The target is a DUF2508 domain-containing protein from Effusibacillus.

Target sequence: MNLNQILNRWLDRSVVEQLQISSEEAQFFTELDLSHREWVLAQERLNYLVDPELIDHAIFVLEAAEKKYSFYLRKAKEKGIRIKIPYPQAV

Starting nanobody, numbered sequentially: EVQLQESGGGLVQAGGSLRLSCAASGSTSSIILTGWYRQAPGKQREVVAVIKSSGSISYVDSVKGRFTISRDNAKNTVYLQMNSLKPEDTAVYYCNVIRNIPGSSQEWGKGTLVTVSS

All structures and outcomes here are computed predictions, and none has been tested experimentally.

## Trial 1

The first substitution is Ile101→Phe in the binder's CDR3, where isoleucine only grazes target Trp39. Predicted binding is reduced, and the starting sequence remains the working design. Phenylalanine brushes target Trp39, Gln43 and Glu66, while binder Ser105 gains a hydrogen bond to Glu66. The ring probably adds bulk without finding a snug fit.

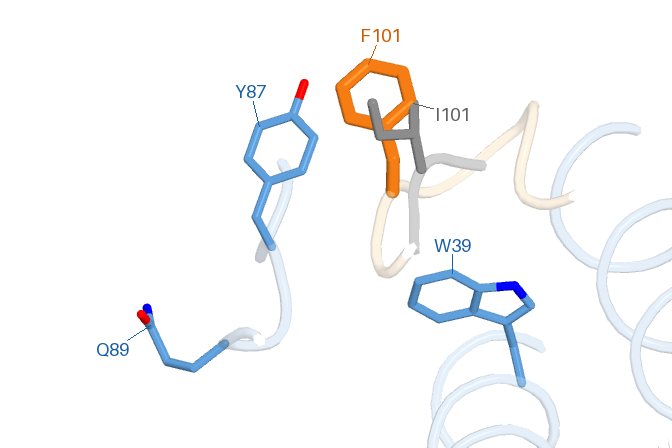
Ile101→Phe near target Trp39, Tyr87 and Gln89, with the old side chain gray, the new one orange and target residues blue. In every panel, a dashed line is a polar contact in that particular model; a bond that most other predictions lack is treated as absent in the text.

## Trial 2

This trial combines Leu33→Tyr in CDR1 with Ile98→Ala and Gly103→Tyr in CDR3. Leu33 lightly contacts target Ile55 and Ile59, Ile98 rests against Ile59, and the Gly103 backbone hydrogen-bonds to target Glu66 and Ser70. Predicted binding is greatly reduced. No reliable bound arrangement emerges, so crowding by the tyrosines and lost packing at position 98 are only possible causes.

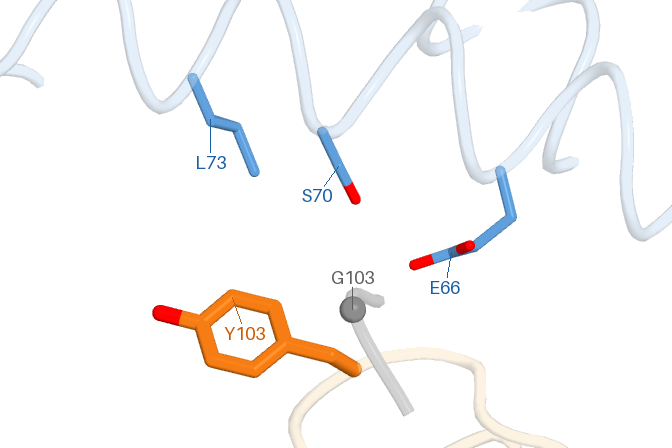
Gly103→Tyr overlaid on the earlier pose, with target Glu66, Ser70 and Leu73.

## Trial 3

CDR3 receives Ile98→Pro, Arg99→Ala and Gly103→Ala. Ile98 contacts target Ile59 and Gly103 bonds to target Glu66 and Ser70, whereas Arg99 has no consistent partner. The result is a large reduction in predicted binding, and the binder cannot be placed with confidence. Adding proline and removing glycine both restrict the backbone, which may distort the loop.

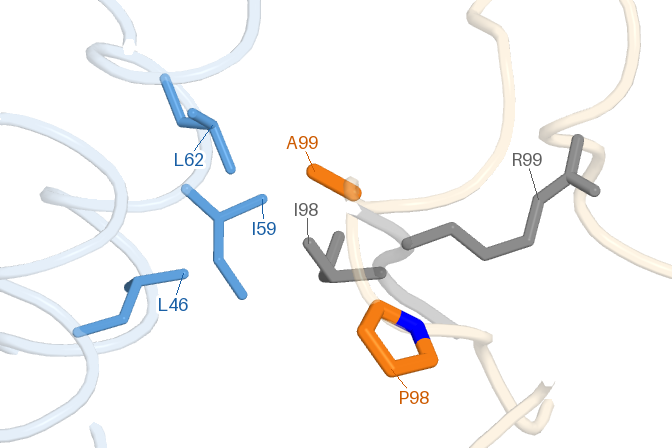
Ile98→Pro and Arg99→Ala overlaid on the earlier pose, with target Leu46, Ile59 and Leu62.

## Trial 4

Ile101→Thr puts a smaller, polar residue where isoleucine skims target Trp39. Predicted binding is essentially unchanged, and the substitution is not kept. Threonine grazes target Trp39 and Glu66, and binder Gly103 loses its hydrogen bond to target Ser70. Neither that bond nor isoleucine's extra hydrophobic surface appears essential.

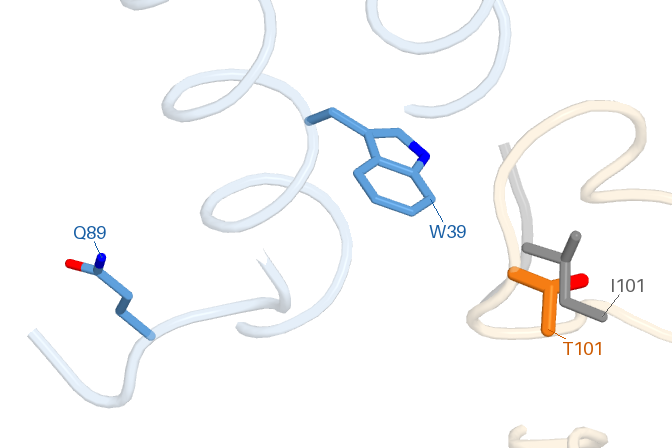
Ile101→Thr beside target Trp39 and Gln89.

## Trial 5

Ile101→Thr returns alongside Pro102→Val and Gln106→Arg. Ile101 skims target Trp39, Pro102 lies against target Trp39, Tyr69 and Leu73, and Gln106 packs and hydrogen-bonds with target Glu63. Predicted binding is improved, and all three substitutions enter the working design.

Val102 keeps proline's partners and adds target Ser70, although Gly103 again loses its bond to that serine. Arg106 forms salt bridges with target Asp56 and Glu63 and lies along Ile59 and Glu63. Thr101, still in light contact, makes little difference alone. The gain therefore probably comes from valine's fit on the hydrophobic patch, arginine's match to the acidic residues, or both.

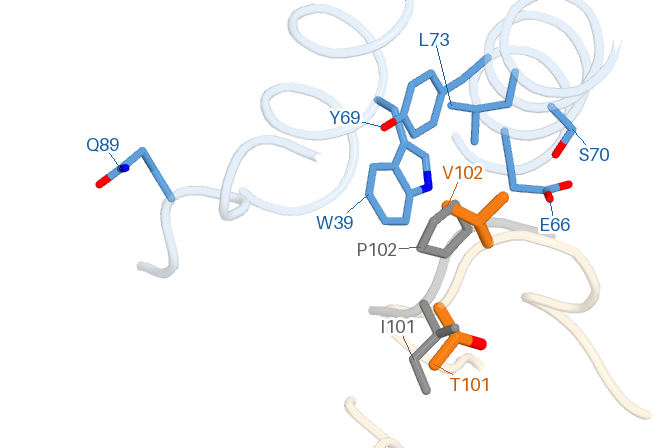
Pro102→Val and Ile101→Thr with target Trp39, Glu66, Tyr69, Ser70 and Leu73.

## Trial 6

Arg99→Leu replaces a CDR3 residue that has no lasting target contact. This improves predicted binding, and Leu99 joins the working design. Leucine only brushes target Leu62. Elsewhere, binder Lys52 and Ser105 gain packing against target Asn47 and Glu63 respectively, while binder Val50 loses it against target Ile55. The slim direct contact hardly explains the gain, which may reflect a shift in how the loop sits.

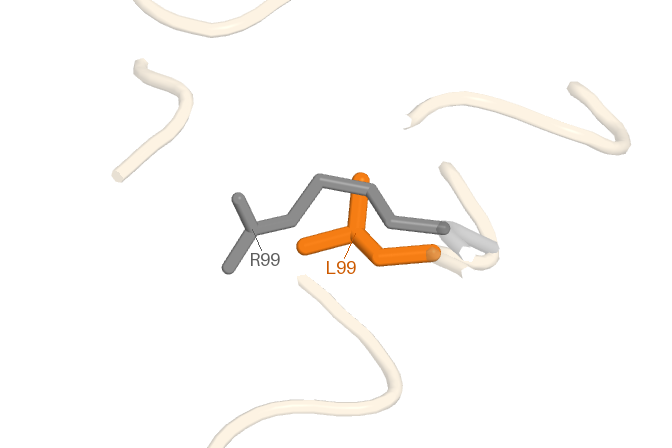
Arg99→Leu, with no target residue near enough to draw.

## Trial 7

Asn100→Gly removes a CDR3 side chain at the edge of target Trp39 and Gln43. Predicted binding is reduced, so asparagine stays. Glycine makes the same faint contacts, which leaves the loss unexplained, though a more flexible loop is one possibility.

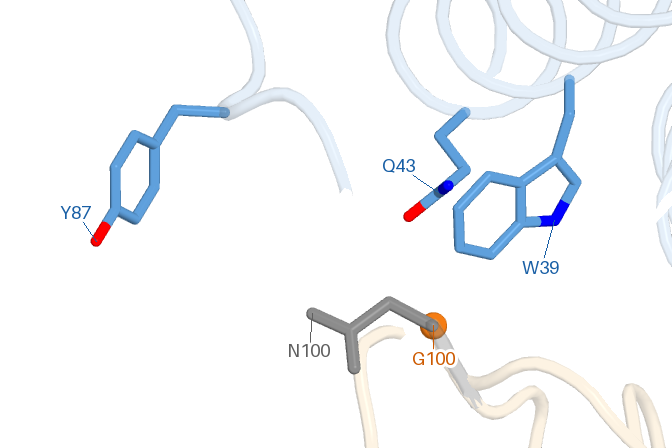
Asn100→Gly near target Trp39, Gln43 and Tyr87.

## Trial 8

Ile32→Leu, Ser58→Gly and Gly103→Lys alter all three CDRs. Ile32 grazes target Gln43, Leu46 and Leu62. Ser58 hydrogen-bonds to the backbone of target Val50 and rests on Pro52, while Gly103 bonds to target Glu66. Together the substitutions sharply reduce predicted binding.

Leu32 settles against Gln43, but Gly58 and Lys103 keep only weak contacts. Binder Ser105 and Arg106 stop packing against target Glu63, although Ser105 gains a bond to Glu66. Disruption at either position 58 or 103 could account for the loss.

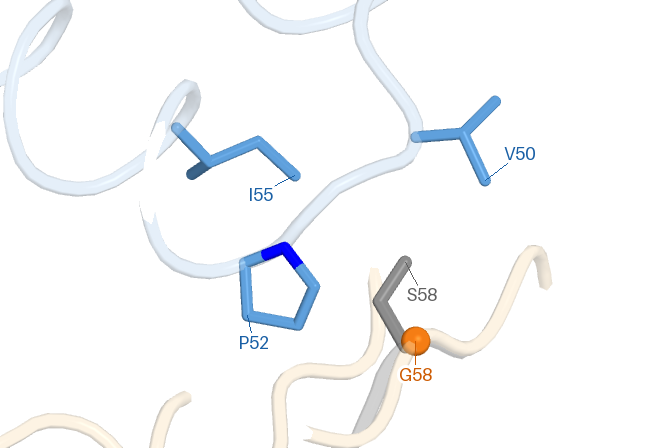
Ser58→Gly with target Val50, Pro52 and Ile55.

## Trial 9

Gly103→Lys is now made alone, at the residue whose backbone bonds to target Glu66. Predicted binding is again greatly reduced. That bond disappears, as does the packing of binder Lys52 on target Asn47 and binder Ser105 on target Glu63. Lysine forms no salt bridge despite the nearby glutamate, suggesting that this site needs glycine's small size or backbone freedom more than a complementary charge.

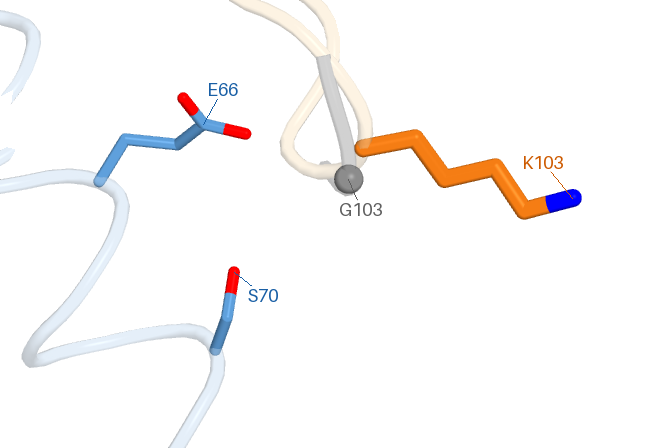
Gly103→Lys beside target Glu66 and Ser70.

## Trial 10

In CDR2, Tyr59→Glu replaces a ring in marginal contact with target Pro52. Predicted binding stays about the same, and tyrosine is retained. Glutamate keeps the marginal contact, while binder Val47 loses its packing on Pro52. Position 59 seems to contribute little to the interface.

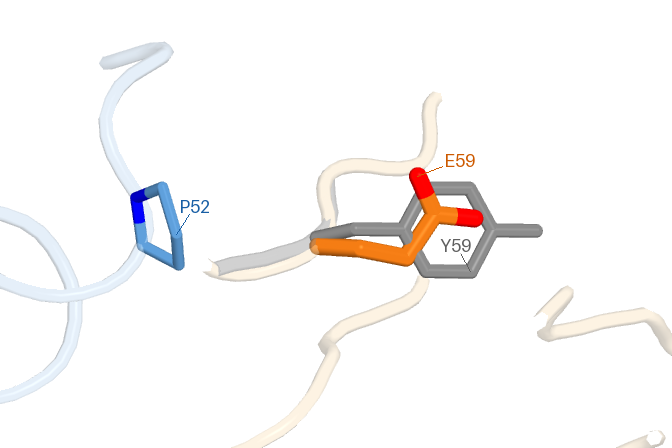
Tyr59→Glu next to target Pro52.

## Trial 11

Asn100→Gly, Val102→Ser and Gly103→Arg are made together. Asn100 brushes target Trp39 and Gln43, Val102 sits against target Trp39, Tyr69, Ser70 and Leu73, and Gly103 bonds to target Glu66. A large reduction in predicted binding follows.

Gly100 grazes only Gln43, and Ser102 only Trp39 and Glu66. Arg103 keeps the backbone bond, and binder Val50 regains packing with target Ile55. Lost hydrophobic contact at position 102 is a plausible cause, but Asn100→Gly is unfavorable alone and arginine may strain the loop.

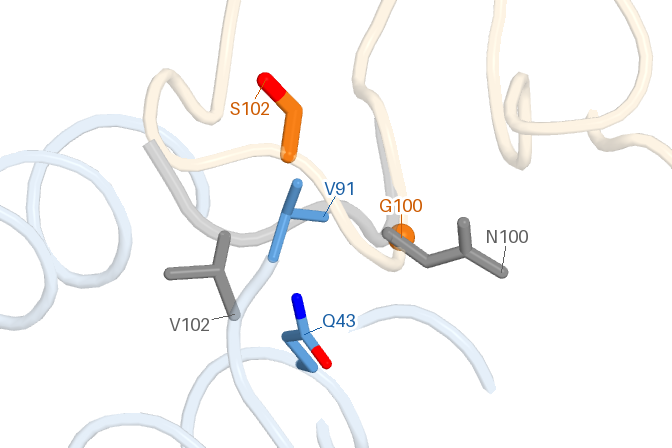
Val102→Ser and Asn100→Gly with target Gln43 and Val91, the earlier binder overlaid on the new pose.

## Trial 12

This trial makes Ile32→Leu, Val102→Ile and Ser104→Gly. Ile32 lightly contacts target Gln43, Leu46 and Leu62, Val102 covers the patch around target Tyr69, and Ser104 skims target Glu66. The combination reduces predicted binding. Leu32 presses on Gln43 and Gly104 still skims Glu66, while Ile102 keeps target Trp39, Tyr69 and Leu73 but not Ser70. Isoleucine may fit less well, or a second consecutive glycine may loosen the loop.

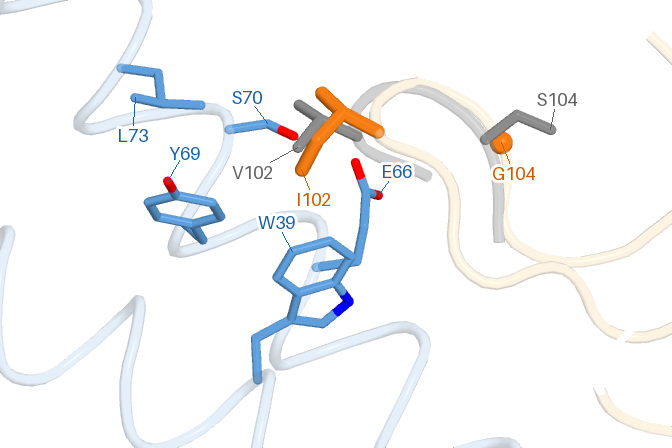
Val102→Ile and Ser104→Gly with target Trp39, Glu66, Tyr69, Ser70 and Leu73.

## Trial 13

Tyr59→Asp places a short acidic side chain where tyrosine grazes target Pro52. Predicted binding is effectively unchanged, and the working design stands. Aspartate also grazes Pro52, and binder Val50 regains packing with target Ile55. Tolerance of both acids suggests that the ring is dispensable.

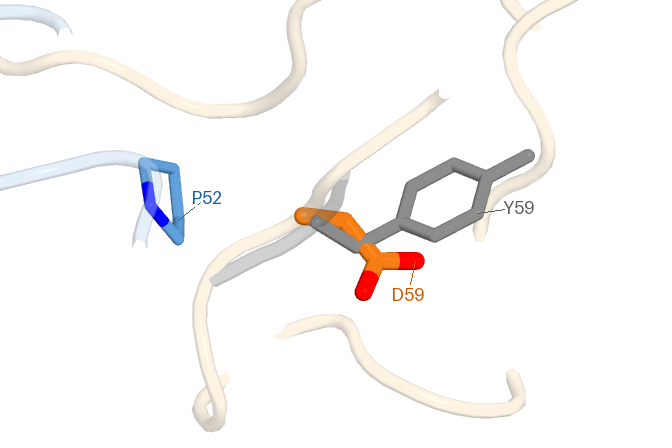
Tyr59→Asp next to target Pro52.

## Trial 14

Lys52→Gly in CDR2 accompanies Ser105→Glu and Arg106→Val. Lys52 hydrogen-bonds to the backbone of target Leu46, Asn47 and Leu49, Ser105 rests on target Glu63, and Arg106 pairs with target Asp56 and Glu63. Predicted binding is strongly reduced, with no dependable model of the complex. Removing two positively charged anchors while adding an acid near Glu63 probably suits this acidic surface poorly.

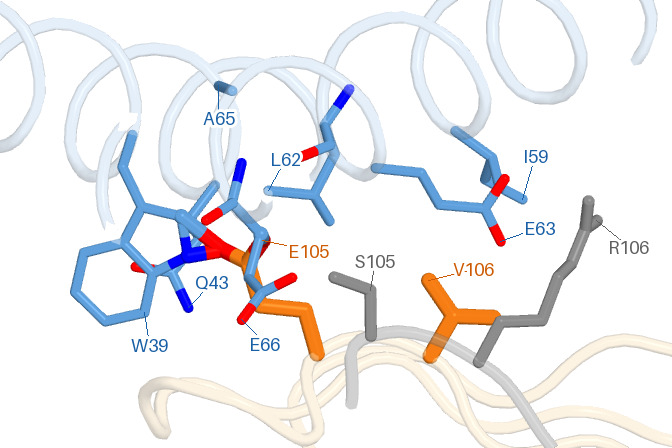
Arg106→Val and Ser105→Glu with target residues including Ile59, Leu62, Glu63 and Glu66.

## Trial 15

Leu33→Asn introduces a polar residue of similar size where leucine lightly touches target Ile55 and Ile59. This single substitution greatly reduces predicted binding. Asparagine brushes both residues and target Leu46, and binder Val50 regains packing with Ile55, so the contacts do not explain the loss. An amide may be costly to bury among hydrophobic side chains that offer it no hydrogen bonds.

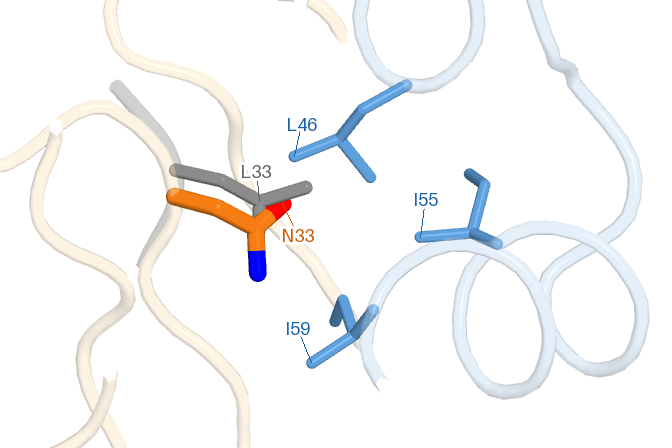
Leu33→Asn among target Leu46, Ile55 and Ile59.

## Trial 16

Lys52→Arg, Ser58→Asp and Ile98→Phe each enlarge a contact residue. Lys52 bonds to the target backbone at Leu46, Asn47 and Leu49, Ser58 does so at Val50, and Ile98 lies against target Ile59. Predicted binding is sharply reduced, and the binder's placement is uncertain. The backbone bonds may demand precise geometry, or phenylalanine may be too bulky, but the effects cannot be separated.

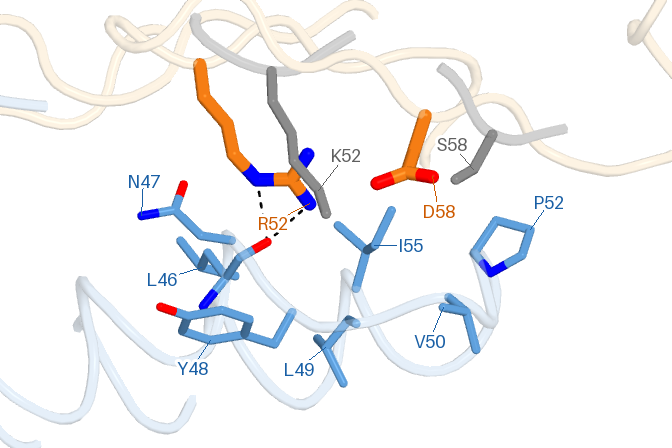
Lys52→Arg and Ser58→Asp with target residues including Leu46, Asn47, Leu49, Val50 and Pro52.

## The resulting design

The best design carries Arg99→Leu, Ile101→Thr, Pro102→Val and Gln106→Arg, from trials 5 and 6. Its predicted binding is greatly improved over the start, with moderate confidence in the modelled interface.

Final sequence: EVQLQESGGGLVQAGGSLRLSCAASGSTSSIILTGWYRQAPGKQREVVAVIKSSGSISYVDSVKGRFTISRDNAKNTVYLQMNSLKPEDTAVYYCNVILNTVGSSREWGKGTLVTVSS

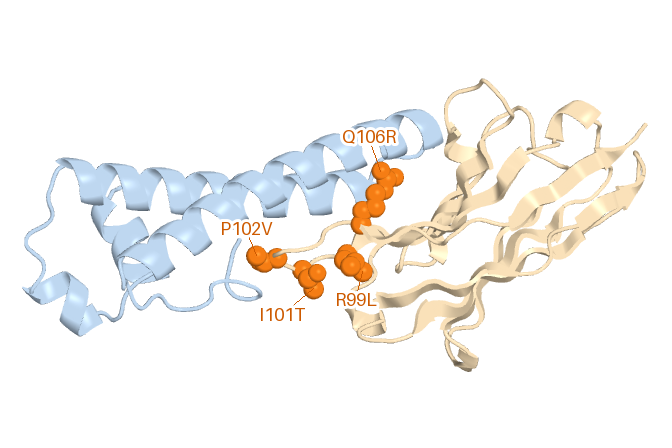
The final complex, with the target pale blue, the binder pale orange and the substituted side chains as orange spheres.

## What the predictions favor

In CDR3, the predictions favor a compact hydrophobic residue such as Val102 against target Trp39, Tyr69 and Leu73, followed by Gly103, whose backbone bonds to target Glu66. Binder Ser105 rests on target Glu63, and the long, positive Arg106 reaches both Asp56 and Glu63. Valine and arginine are supported only as part of one combination, whereas leucine outperforms arginine at position 99 on its own.

The other anchors are inherited from the start. Binder Lys52 and Ser58 hydrogen-bond to the target backbone where a helix gives way to a loop, and aliphatic Ile98 meets target Ile59. Every variant altering these three fares much worse, though always with several substitutions at once. In the framework, which is never varied, Tyr37 bonds to target Asp56, and Val47 and Val60 cover target Pro52.

Binder position 59 tolerates acids, and position 101 accepts isoleucine or threonine. The predictions disfavor asparagine in place of hydrophobic Leu33, glycine at 100 and phenylalanine at 101, even though these positions touch the target only lightly. They also argue against lysine, and probably any side chain, at 103, and less directly against giving up positive charge opposite the target's acidic helix.